The target is an endonuclease domain-containing protein from Phascolarctobacterium.

Target sequence: MSTKILYNGQNKENARYLRKNMTRQERKIWYDFLRNHKYKWYRQRRIGNYIVDFYCDKLHLVIEIDGGQHYEERQKAYDEERTKMLNNNGIEVIRIANNEVDRNLLGVCQYLELRIENMQ

Starting minibinder: SELERLERETKEVVAELTEVSKEYNKHGEDEELAEKYSKEFSALMVRYRTLRRKIREVKAALQ

Folding the sequences together gives this model.
Amino acid sequence: MSTKILYNGQNKENARYLRKNMTRQERKIWYDFLRNHKYKWYRQRRIGNYIVDFYCDKLHLVIEIDGGQHYEERQKAYDEERTKMLNNNGIEVIRIANNEVDRNLLGVCQYLELRIENMQ
Amino acid sequence: SELERLERETKEVVAELTEVSKEYNKHGEDEELAEKYSKEFSALMVRYRTLRRKIREVKAALQ
């Protein structure tokens, strides 16, 4: 079995799968904040070899909802490499932990709105 | 003053958002209630965004 074939060798199919299988926290951010935002946002957008949670082309901004505060070294390195690639292409990345969405959806949305205001 | 009025309205919207957030968390496993509160939260966020914009415009005019 190819180790990462499903994640890297499956172009549009991986993006379609991830859109069908958004986490609860990603669904909250999408339906409650991003879908009706004044800028156009995309879900599970392919950028280079990575699929990002949310992307706004107008702002060159990625928002990622991450699996929590307990990073393993392997995942931490992958996230750092991903962020460097995005930054090298002029794309800013904002990362929000899953538990922050669960604990304080309003605070997360207020924070994101402030960050977006500063990019306009 | 216009700024004081806008700030008061913003506090009221944040209070409504806070209440909707509590109901959202309380009923997260009931899909119909969660959808209802999601729509209410989203609408309040649009109002919040608008108020923040107006406050920025008023503050800019005072420079």

Every verdict on binding here is computed from predicted structures, so neither the structures nor the outcomes are measured.

What does R49Y/R56K do to the starting design, our first reference? The mutant ranks far worse. On the binder's second helix, Arg49 and Arg56 form salt bridges with the target's Glu113 and Glu117, respectively, and after the edits no reliable binding mode emerges. Tyrosine gives up the charge and lysine shortens the reach, so either could contribute.

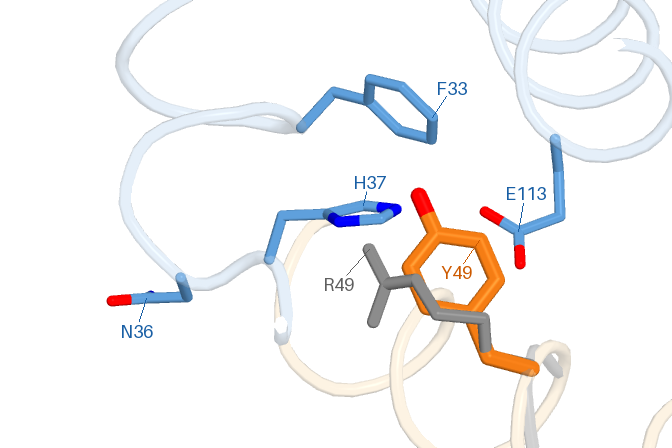
R49Y overlaid on the reference pose, with the old side chain gray, the new one orange and target residues, including His37 and Glu113, blue. Each close-up shows one of several predicted models, with close polar atoms joined by dashes; the discussion ignores those that don't recur across predictions.

How does V14N, on the first helix, fare? It is expected to hurt badly. Val14 only grazes the target's Leu106 and Gln110, yet with asparagine the binder's placement becomes uncertain. Such light contact explains little, though a polar residue with low helix propensity may unsettle the binder's fold.

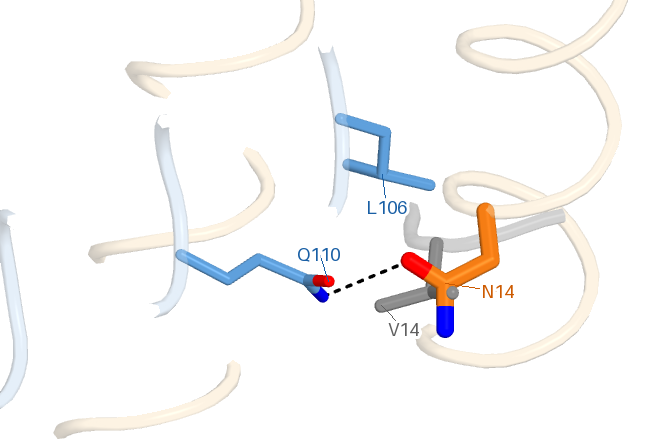
V14N beside the target's Leu106 and Gln110.

What about S21L, further along that helix? This mutant ranks far worse. Ser21 just brushes the target's Leu106, and the leucine version has no convincing docked position. There may be too little room here for a larger side chain.

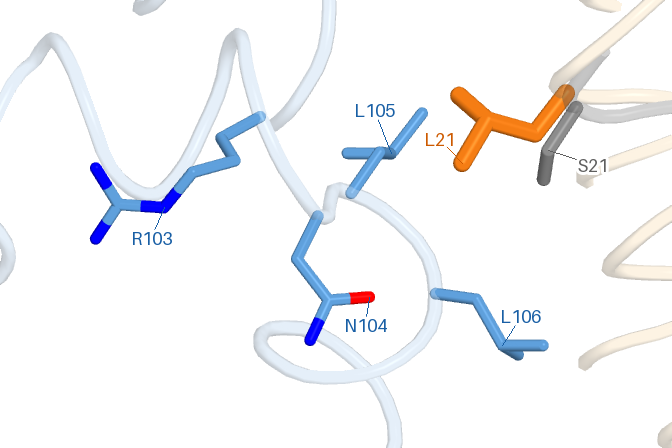
S21L laid onto the reference pose, near target residues Arg103 through Leu106.

How does the second helix take S38H/F41N? The pair is expected to reduce affinity sharply. In the reference, Ser38 hydrogen-bonds to the target's Asp32, while Phe41 sits against Asp32, Leu105, Leu106 and Cys109. The mutant cannot be placed with confidence. Taking a ring off that largely hydrophobic patch is a plausible cause, but the histidine may matter too.

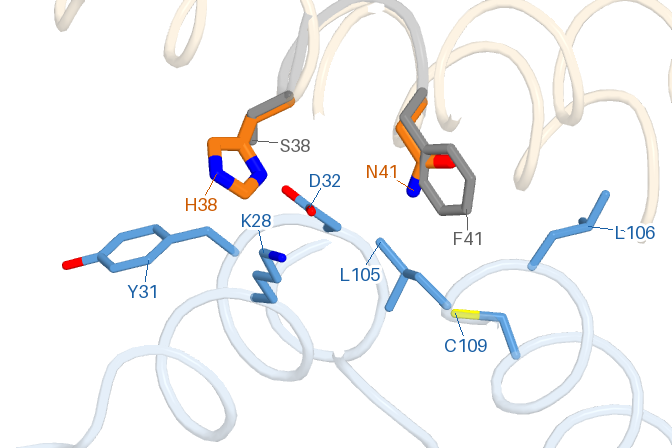
S38H/F41N on the reference pose, with target residues including Asp32, Leu105, Leu106 and Cys109.

What happens with R49H alone? It ranks far below the reference. Arg49 rests against the target's His37 and pairs with Glu113, whereas His49 leaves the complex poorly defined. Histidine is shorter and mostly neutral, so it probably cannot maintain the salt bridge.

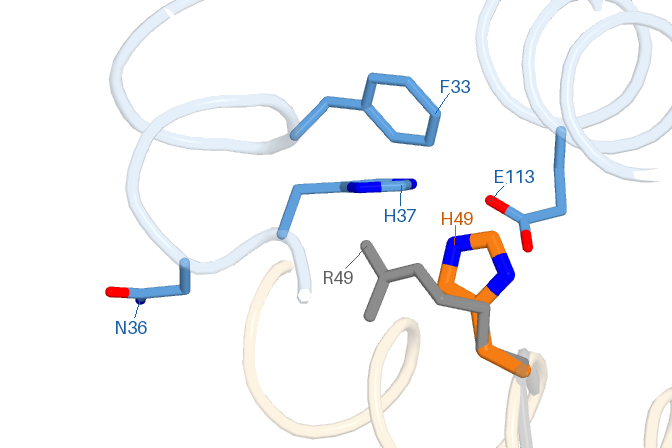
R49H superimposed on the reference pose, near the target's His37 and Glu113.

Where does S42K land? It also ranks far worse. The binder's Ser42 lies against the target's Asp32 and hydrogen-bonds to Asn36, and no dependable arrangement is found with lysine. A positive charge near aspartate sounds attractive, but this spot may only fit something small.

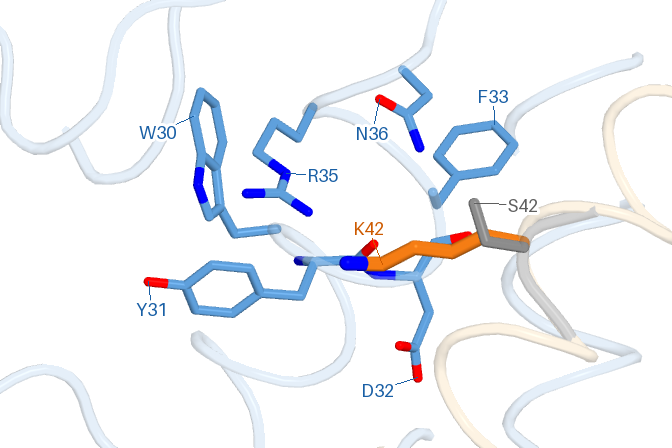
S42K on the reference pose, among target residues including Asp32, Arg35 and Asn36.

What comes of L17I/R49K? Together they are expected to hurt considerably. Leu17 originally meets the target's Leu106, and Arg49 bridges to Glu113, but the mutant's contacts are too uncertain to read. Both edits preserve chemical character, which suggests that shape or reach matters at one or both positions.

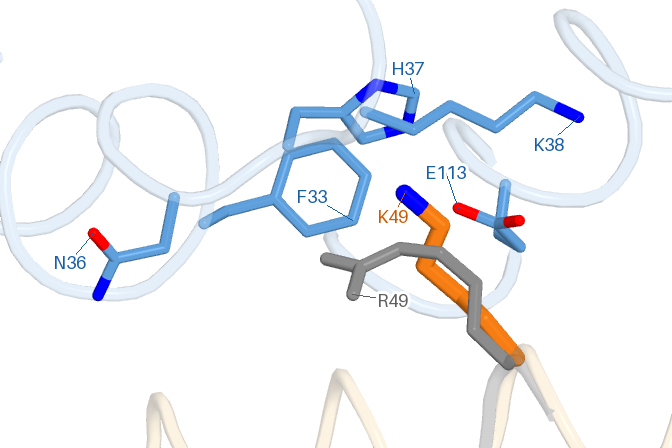
R49K overlaid on the reference pose, near the target's His37, Lys38 and Glu113.

Does F41Y change the picture? It is expected to reduce affinity greatly. Phe41 nestles among the target's Asp32, Leu105, Leu106 and Cys109, and with tyrosine the binder has no clear seat. The added hydroxyl may crowd the patch or be buried without a good partner.

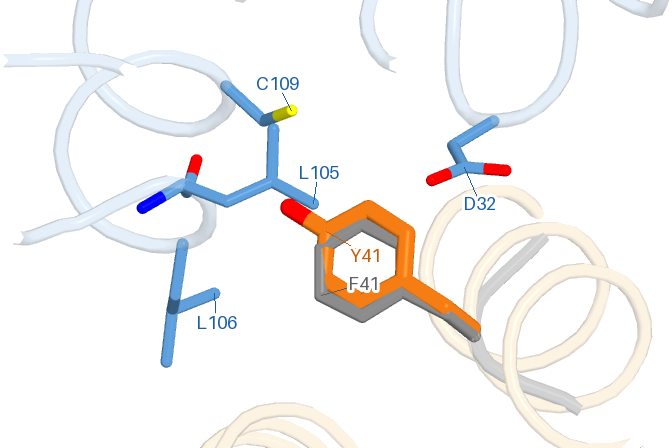
F41Y on the reference pose, with the target's Asp32, Leu105, Leu106 and Cys109.

How about R56D, toward the end of the second helix? The mutant ranks far worse. Arg56 forms a salt bridge with the target's Glu117, while the aspartate version yields no trustworthy complex. Reversing the charge likely turns attraction into repulsion.

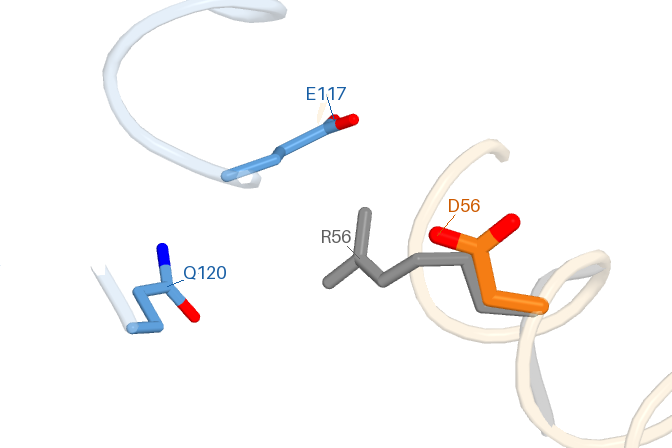
R56D laid onto the reference pose, beside the target's Glu117 and Gln120.

What is the effect of Y48F? It is expected to hurt a great deal. The binder's Tyr48 leans on the target's Gln110, and without its hydroxyl the docking becomes doubtful. A polar tip may suit the glutamine amide, although the reference's packing alone does not explain so large a drop.

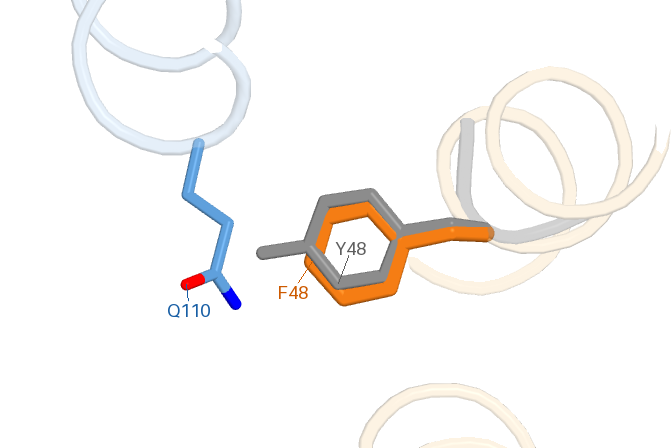
Y48F superimposed on the reference pose, next to the target's Gln110.

And L17I/Y48N, with an edit on each helix? This combination ranks far worse. Leu17 and Tyr48 contact the target's Leu106 and Gln110, respectively, and the mutant has no settled fit. Asparagine is polar but may be too short to stand in for tyrosine, though its effect cannot be separated from the isoleucine's.

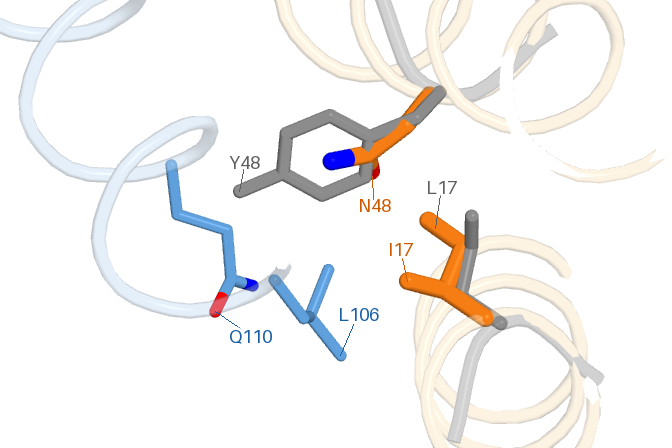
L17I/Y48N on the reference pose, with the target's Leu106 and Gln110.

How does Y24E/R52A compare? A large reduction in affinity is expected. Tyr24 lies against the target's Lys28 and Leu105 and hydrogen-bonds to Asp32, while Arg52 pairs with Glu117. The mutant's position on the target is unresolved. Glutamate may repel Asp32, and alanine cannot form a salt bridge, so both edits are suspects.

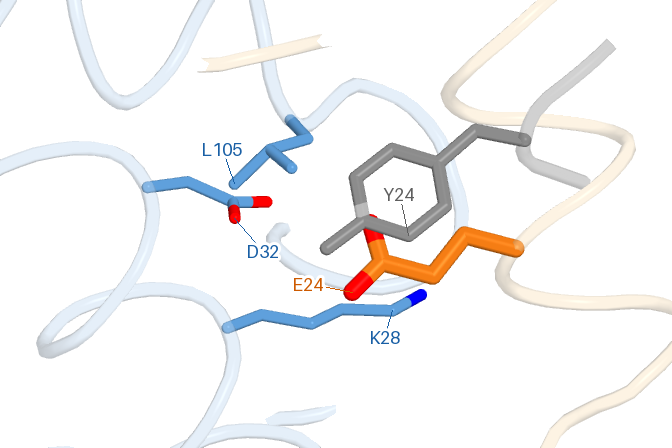
Y24E near the target's Lys28, Asp32 and Leu105.

What does Y24R do at the same position? It ranks far better and becomes the reference. Arg24 gives up the tyrosine's packing against the target's Lys28 and Leu105, and replaces the hydrogen bond to Asp32 with a salt bridge. Pairing with that aspartate's charge appears to be worth more than the ring's contacts, which also fits the result for the mutant carrying Glu24.

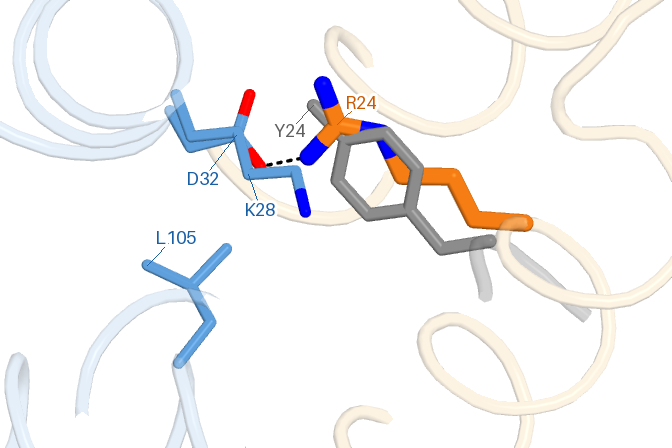
Y24R with the target's Lys28, Asp32 and Leu105.

With Arg24 in place, how does S38T fare? It ranks worse, so serine stays. Ser38 hydrogen-bonds to the target's Asp32, whereas threonine only skims Tyr31 and Asp32. The binder's Phe41 also loses contact with the target's Leu105, suggesting that the extra methyl group disturbs the local fit.

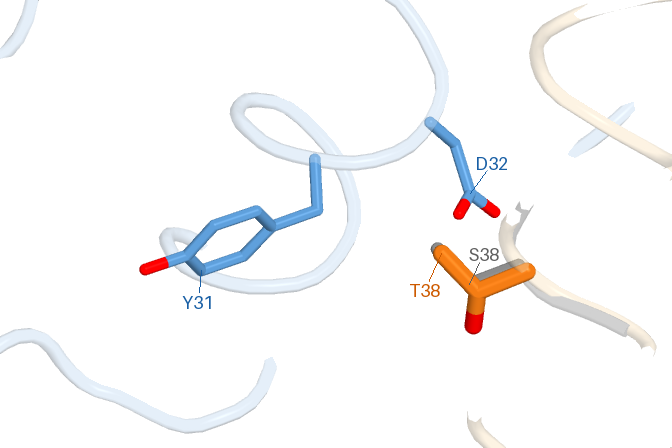
S38T beside the target's Tyr31 and Asp32.

What follows from L17A/V46T? The mutant ranks about the same and is not kept. Like leucine, Ala17 contacts the target's Leu106, and like valine, Thr46 only brushes Asn36. The binder's Tyr48 gains contact with the target's Glu113, with no evident net benefit. Leucine's full bulk seems dispensable at position 17, at least in this background.

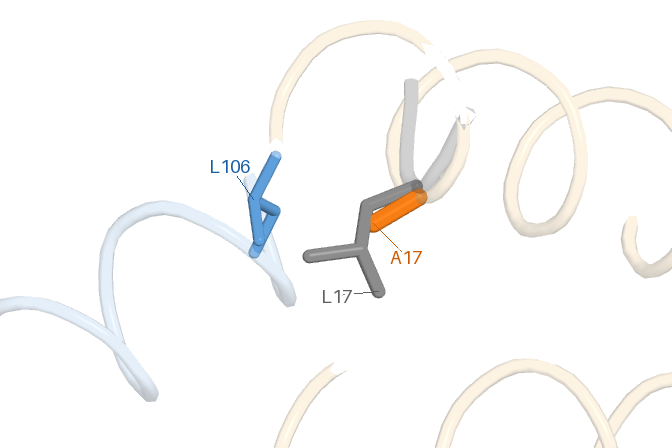
L17A next to the target's Leu106.

How does V46T/R53E turn out? It is expected to enhance affinity, and both edits are carried forward. Arg53 has no lasting contact with the target, but Glu53 forms a salt bridge with the target's Lys38. Position 46 goes from grazing Asn36 to having no consistent partner. The new charge pair is a plausible explanation, although neither edit is tested alone.

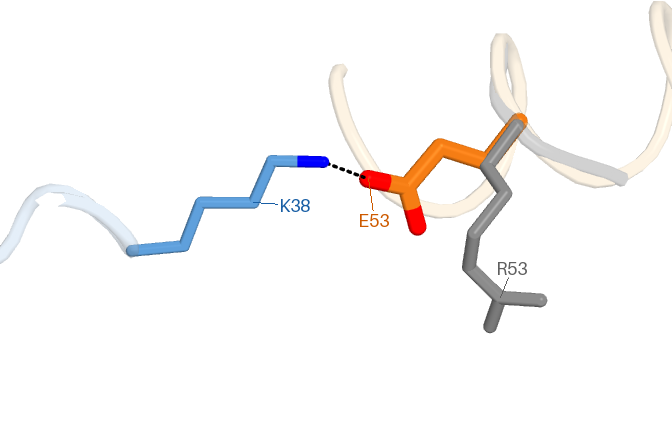
R53E with the target's Lys38.

The best design overall is Y24R/V46T/R53E, which ranks far better than the start and has a confidently predicted interface.

Final sequence: SELERLERETKEVVAELTEVSKERNKHGEDEELAEKYSKEFSALMTRYRTLREKIREVKAALQ

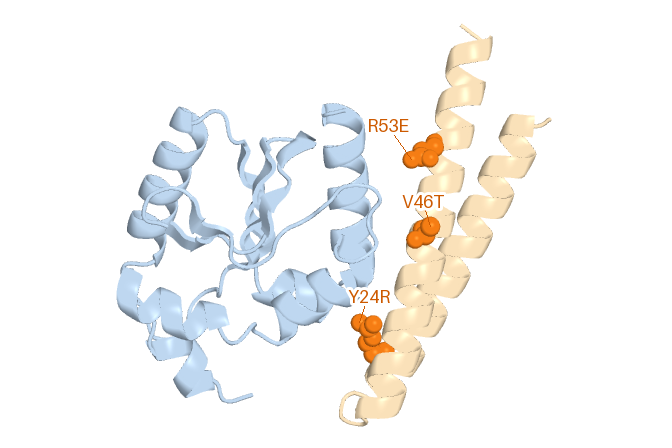
The final complex, with the target pale blue, the binder pale orange and the side chains changed from the start as orange spheres.

For this target, the predictions favor a hydrophobic center flanked by matched charges. In the center, the binder's Phe41 covers the target's Leu105, Leu106 and Cys109, and Met45 meets Phe33 and Cys109. Binder position 17 touches Leu106 and appears to accept alanine as well as leucine. Around them, the favored design offers arginine to the target's acids: Arg24 to Asp32, Arg49 to Glu113, and Arg52 and Arg56 to Glu117. The binder's Glu53 complements the target's Lys38.

The predictions also favor small serines at binder positions 38 and 42, beside the target's Asp32, and tyrosine at 48, which hydrogen-bonds to the target's Gln110 in the final model. On the binder, they argue against added bulk at 21, 38 or 42, asparagine at 14, histidine at 49 and an acid at 56. Even a hydroxyl deserves care, since adding one to Phe41 or removing one from Tyr48 is expected to hurt the starting design badly.